User: What chemical problem does this site pose for a binder?

Reply: The target is an HMA domain-containing protein from a Verrucomicrobiota bacterium, possibly just one domain of it. The site mixes acidic loops, small polar side chains on strands and exposed hydrophobic groups, so a binder has to cover the greasy patches while satisfying the polar groups beside them. The structures here are computed, and every effect on binding is a prediction drawn from them.

User: The starting binder is an 89-residue minibinder, and here are both chains.

Target: MDDEAKNLSGAEEYVSLSIEITKPIDPKTEKNIREAVEKADGILDDSLHLTEKTITICYDPVRLGKDEVVNLLKQAGAEFDSVQADRAPLL

Starting binder: SILMAAKNLVLSVRMHYNKSPDADLRRALNKLEDIYEGIKAGRVREVKPEAFRAMKELIAVLKSIEISDPDYSMIIMNINRFKRALRAN

Co-folded model of the target and the binder:
């Protein structure tokens, strides 16, 4: 969905990907996720946000596709059912 | 513009602060507001090292407080926009 005629503003757009996890993430899996995120070109520094229920990450869609981010998280050991990805507007 | 990037960062931090006041966040926000004023006054080169330090402090605070996923992501995105603008100048 475009952002209602603001798509042409010239503002930088990032994507916030939120994942609802089905299983608590143990420390080893958390370490693997952080390492994988750190290596990936296109993921915004420090954007990984882990709670008991969600994994949230921000990326540059020019450099990295949604499916690549999803696969990266799965390969690192995250288990989840649903993925929500939204373009991040300016304020 | 670098001024707009600084303003957007300040506004996104202030928005969260107004919902969930926190002393450490107040201090980080104060530093960002000072940096914004310095940029507005044309002192970009002078404030640049302080801006990077302030963003590092802000990130540390964000990781230590309770914050919603949308608020966290918005602030991080604005940090990245501001860093890019600073590096371009």
């Amino acid at each position: 969905m475009d952002d209602e005629a603001k798509n042409l503003s010239g503002a930088e757009e990032y994507v916030s990907l939120s994942i609802e996890i089905t299983k608590p993430i143990d420390p080893k899996t958390e370490k693997n996720i952080r390492e994988a995120v750190e290596k990936a070109d296109g993921i915004l520094d420090d954007s990984l946000h882990l709670t008991e229920k969600t994994i949230t990450i921000c990326y540059d869609p020019v450099r990295l596709g949604k499916d690549e981010v999803v696969n990266l998280l799965k390969q690192a050991g995250a288990e989840f059912d649903s993925v929500q990805a939204d373009r991040a507007p300016l304020l | 513009s670098i001024l707009m990037a600084a303003k957007n960062l300040v506004l996104s931090v202030r928005m969260h602060y107004n919902k969930s006041p926190d002393a450490d966040l107040r201090r980080a926000l104060n530093k960002l507001e000072d940096i914004y004023e310095g940029i507005k006054a044309g002192r970009v080169r002078e404030v640049k090292p302080e801006a990077f330090r302030a963003m590092k402090e802000l990130i540390a605070v964000l990781k230590s407080i309770e914050i919603s996923d949308p608020d966290y992501s918005m602030i991080i995105m604005n940090i990245n926009r501001f860093k890019r603008a600073l590096r371009a100048n």

Each step makes replacements in the current lead, the best binder so far. What happens with Y to T at position 72 and M to W at position 74?

Reply: On binder helix 4, Y72 hydrogen-bonds to the backbone of target D46 and lies against S47 and H49, while M74 touches target L91. The pair is predicted to weaken binding sharply, and no reliable pose emerges. Threonine probably cannot match tyrosine's reach, though the bulky tryptophan may contribute.

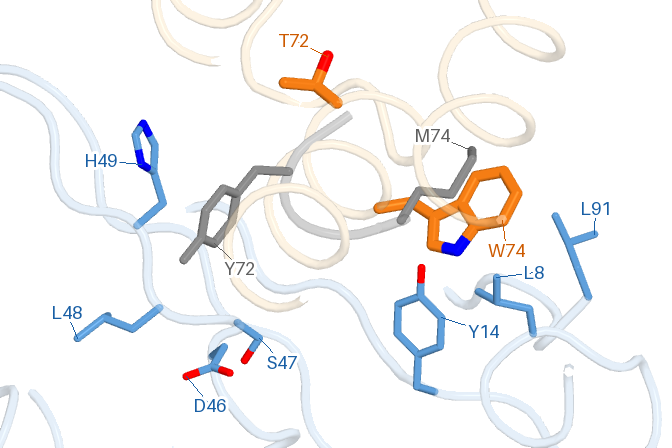
Y72T and M74W near target D46, S47, H49 and L91, with old side chains gray, new ones orange and target residues blue. In every panel, a dashed line is a polar contact in that particular model; the text goes by what most predictions agree on, which may be fewer bonds.

User: What about I to L at position 59 with I to M at position 67?

Reply: Binder I59, on helix 3, rests against target D46, and loop residue I67 grazes target H49. Binding is predicted to weaken. Both contacts persist, but binder R81 loses its hydrogen bond to the target's E12 backbone, perhaps through a small shift in seating.

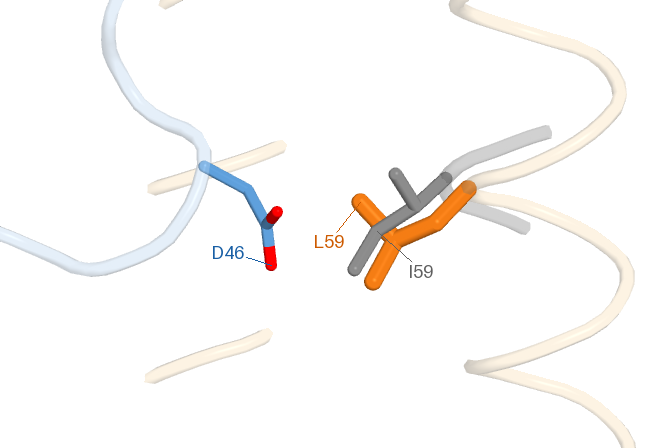
I59L beside target D46.

User: And I to E at position 76?

Reply: Binder I76, on helix 4, sits against target D46 and S47. This replacement alone is predicted to weaken binding severely, leaving the placement uncertain. It likely spoils a close nonpolar fit and brings a carboxylate up to an already acidic loop.

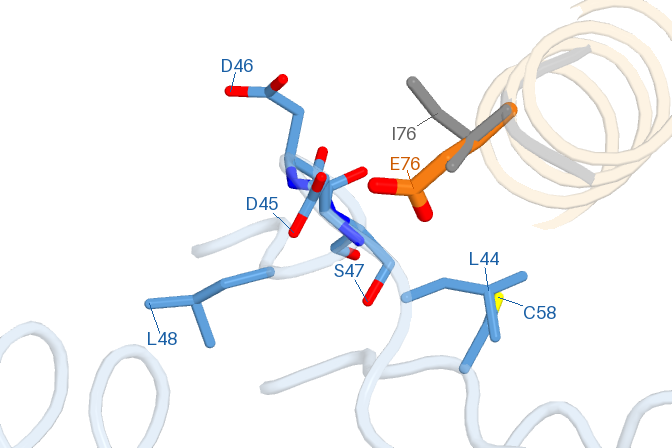
I76E overlaid on the earlier pose, near target D45, D46 and S47.

User: How does S to F at position 12 fare?

Reply: Binder S12, on helix 1, only brushes target L91. Predicted binding is essentially unchanged, so the lead stays. The phenylalanine finds no lasting partner, and binder M74 loses touch with L91, suggesting that both positions are peripheral here.

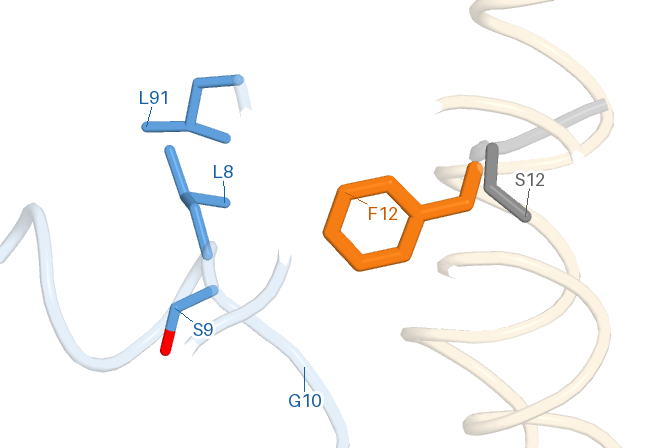
S12F near target L8, S9, G10 and L91.

User: Next is D to N at position 69 with M to F at position 77.

Reply: Both lie on binder helix 4. D69 hydrogen-bonds to target H49, T54 and T56, and M77 spreads over target Y14, V15, S16, C58 and A88. Together the replacements are predicted to weaken binding, with no dependable pose. A rigid ring may fit poorly where methionine can bend, or the amide may disturb the hydrogen bonding.

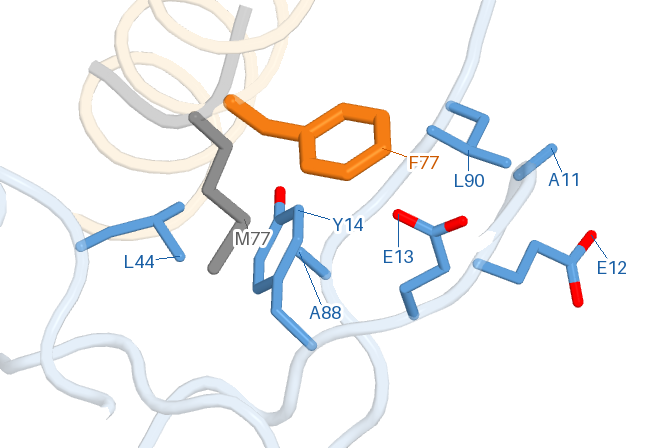
M77F near target Y14, L44, A88 and L90.

User: What comes of K to E at position 63 and I to T at position 67?

Reply: Binder K63, on helix 3, forms a salt bridge with target D46, while I67 skims H49. Binding is predicted to stay about level, and neither replacement is kept. The pose changes, with E63 making no stable contact and T67 meeting target T54. That rearrangement may offset the lost salt bridge.

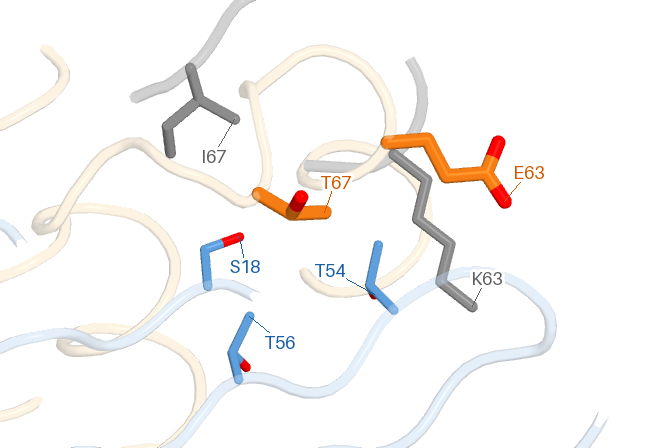
K63E and I67T, with the old binder overlaid on the new pose, near target S18, T54 and T56.

User: Take I to Y at position 59 with I to D at position 76.

Reply: Both binder isoleucines touch target D46, and I76 also meets S47. The pair is predicted to weaken binding greatly, and the model cannot settle on a pose. Aspartate plausibly repeats glutamate's problem at 76, although tyrosine's share is unknown.

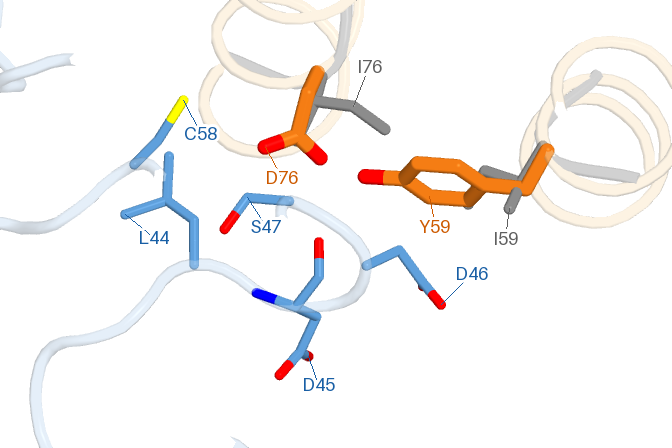
I59Y and I76D overlaid on the earlier pose, near target D45, D46 and S47.

User: What about Y to T at position 72 with S to R at position 73?

Reply: Binder Y72 holds the target's D46 backbone, S47 and H49, and neighboring S73 hydrogen-bonds to target S16. The prediction is much weaker binding, without a trustworthy pose. Losing tyrosine is the factor shared with the first step, but arginine could also crowd the target's strands.

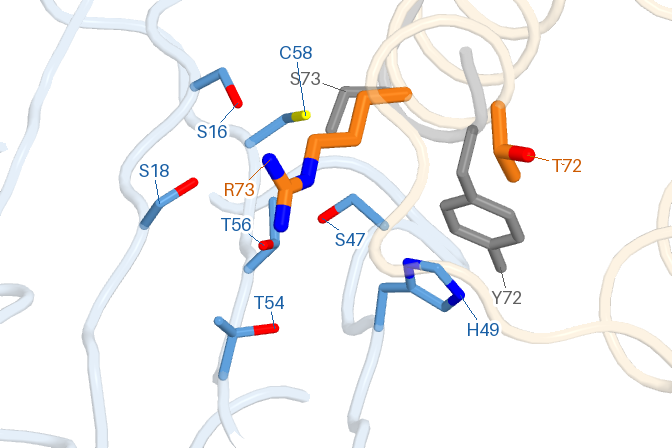
Y72T and S73R overlaid on the earlier pose, near target S16, S47, H49 and T56.

User: And S to D at position 12 with S to A at position 73?

Reply: Binder S12 is at the fringe of target L91, and S73 bonds to target S16. This combination is predicted to weaken binding. D12 has no lasting contact, A73 only grazes target S16, T56 and C58, and binder M74 leaves L91. A new salt bridge from binder K83 to target D45 apparently cannot make up for these losses, including the hydroxyl's hydrogen bond.

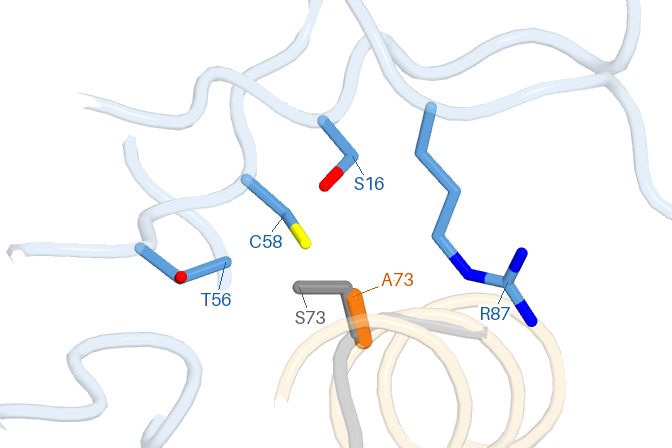
S73A near target S16, T56 and C58.

User: What follows from D to N at position 69 with I to Y at position 76?

Reply: Binder D69 bonds to target H49, T54 and T56, while I76 nestles against D46 and S47. Binding is predicted to weaken substantially, and no clear pose results. Tyrosine is uncharged, so if position 76 is responsible, shape probably matters there as well as charge.

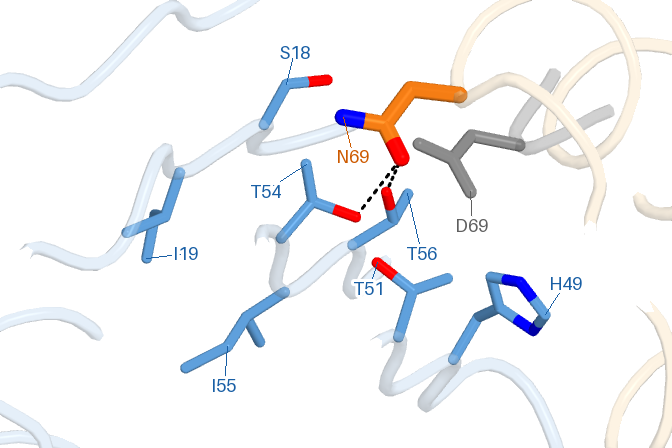
D69N near target H49, T54 and T56.

User: How about N to F at position 8?

Reply: Binder N8, on helix 1, lightly touches target L90 and L91. Predicted binding hardly moves, and the lead is unchanged. The ring settles onto both leucines, and binder N78 gains a hydrogen bond to the L90 backbone. These contacts may add little because the end of the target chain is flexible.

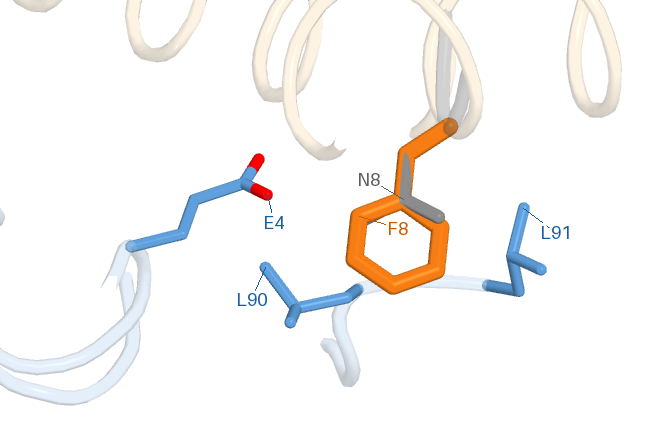
N8F near target E4, L90 and L91, with the old binder overlaid on the new pose.

User: What about P to Y at position 70 with N to H at position 80?

Reply: On binder helix 4, P70 has no regular target partner, and N80 lies against target Y14 and L44. The pair is predicted to strengthen binding greatly and becomes the current lead. H80 keeps those contacts, reaches target D45 and hydrogen-bonds to its backbone, as suits a ring that offers both a flat face and a donor. Y70 makes no lasting contact, but removing proline could alter the helix, so the credit cannot be divided.

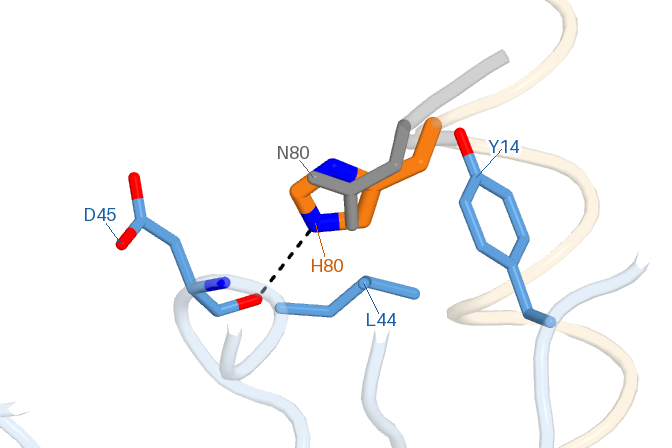
N80H beside target Y14, L44 and D45.

User: On that lead, what does V in place of I do, that is, I to V at position 59?

Reply: Binder I59 leans on target D46. Binding is predicted to remain similar, so isoleucine stays. Valine keeps the contact, suggesting that the extra carbon matters little.

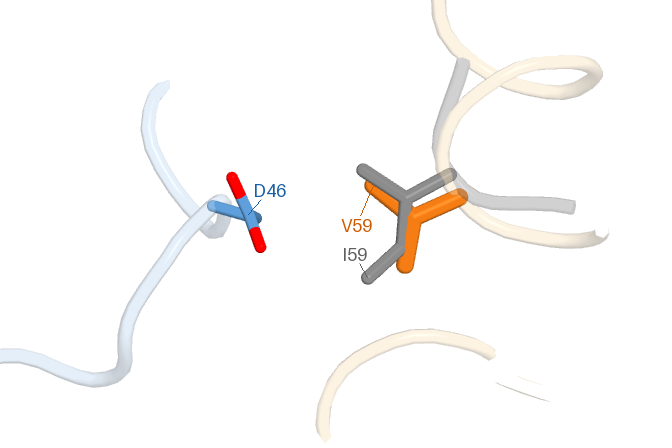
I59V beside target D46.

User: And A to R at position 5 with D to S at position 69?

Reply: Binder A5, on helix 1, has no stable target contact, while D69 bonds to target H49, T54 and T56. These replacements are predicted to strengthen binding, and both enter the lead. R5 forms a salt bridge with target E12, and S69 still bonds to H49 and touches T56. Adding a positive charge and removing a negative one probably suits this acidic target, though neither replacement is tested alone.

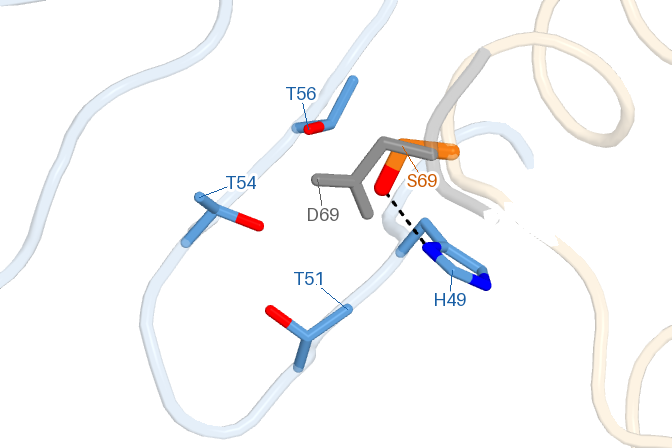
D69S near target H49, T51, T54 and T56.

User: What happens with I to V at position 59 in this new background?

Reply: Binder I59 still contacts target D46. Again no real change in binding is predicted, and the lead stands. Valine touches D46 as before, so either branched side chain seems adequate.

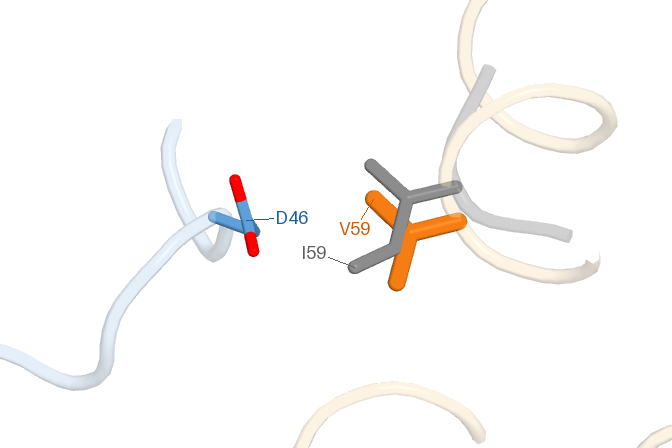
I59V next to target D46.

User: What about M to A at position 77?

Reply: In the starting pose, binder M77 covers target Y14, V15, S16, C58 and A88. The replacement is predicted to strengthen binding and is carried forward. A77 touches target L90 instead, as does binder M74 now. A compact side chain may let the target's tail settle against the helix, outweighing methionine's broader coverage.

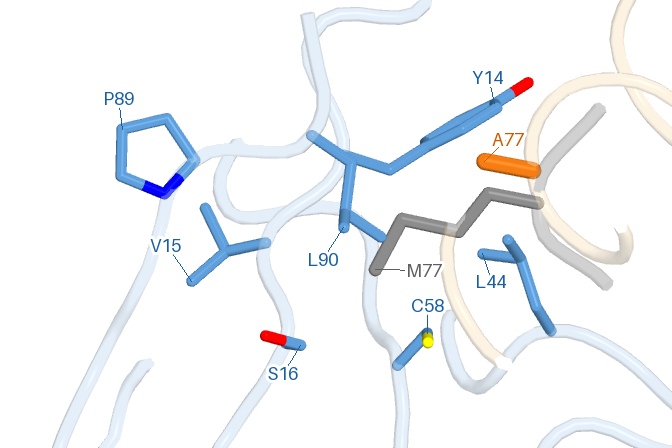
M77A near target Y14, S16, C58 and L90.

User: Now consider Y to N at position 72 with R to L at position 84.

Reply: Binder Y72 bonds to the target's D46 backbone and touches S47 and H49. R84, also on helix 4, meets target G10 and forms a salt bridge with E12. Binding is predicted to weaken dramatically. N72 retains only H49, L84 retains only G10, and binder R81 loses target Y14. Polar anchors disappear at both ends of the helix, which likely explains the drop.

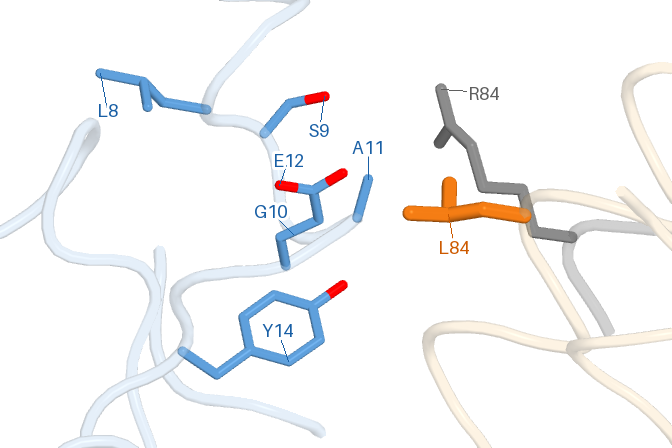
R84L near target G10, E12 and Y14.

User: And R to F at position 5 with K to E at position 83?

Reply: Binder R5 pairs with target E12, whereas K83, on helix 4, has no consistent partner. The pair is predicted to weaken binding. Neither new side chain holds a target contact. The salt bridge is gone and the binder is more negative, both plausibly unfavorable against an acidic surface.

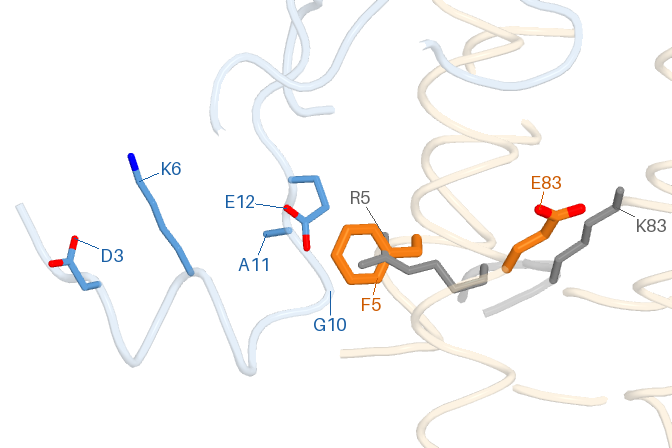
R5F and K83E near target D3, K6 and E12.

User: How does A to P at position 77 turn out?

Reply: Binder A77 touches target L90. Predicted binding is about the same, so alanine stays. Proline meets target L44, C58 and A88, while binder H80 loses Y14. Its compact ring seems to fit, with gains and losses roughly cancelling.

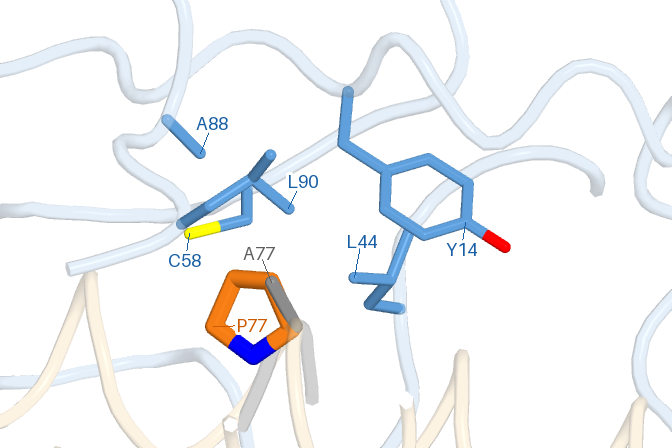
A77P near target L44, C58, A88 and L90.

User: Which design is best overall?

Reply: It is the lead carrying A to R at position 5, D to S at position 69, P to Y at position 70, M to A at position 77 and N to H at position 80. It is predicted to bind far more strongly than the start, with a confidently modelled interface.

Final binder: SILMRAKNLVLSVRMHYNKSPDADLRRALNKLEDIYEGIKAGRVREVKPEAFRAMKELIAVLKSIEISSYDYSMIIANIHRFKRALRAN

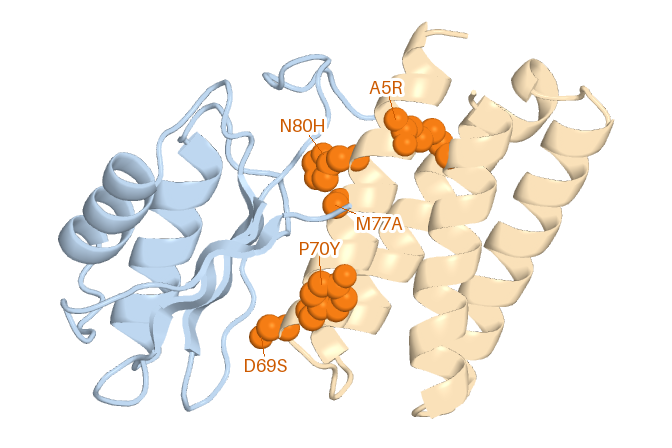
The final complex, with the target pale blue, the binder pale orange and side chains that differ from the start as orange spheres.

User: So what does this target want from a binder?

Reply: The predictions favor an interface carried by binder helix 4. Against the target loop from L44 to H49, they favor tyrosine at 72, long enough to bond to the D46 backbone, and nonpolar isoleucine at 76. Histidine at 80, introduced alongside Y70, covers target Y14 and L44 and bonds to the D45 backbone. Position 77 does best with a compact residue, and serine suffices at 69 for bonding to target H49 and T56. Arginines at binder positions 5, 81 and 84 engage target E12, while K63 and a branched residue at 59 meet D46.

The predictions argue against acidic residues at binder position 76 and against giving up the salt bridges to target E12. They also discourage shortening Y72 or putting large side chains at 73, 76 or 77, though that evidence comes from paired replacements. Extra aromatic bulk at binder positions 8 and 12 brings no predicted benefit.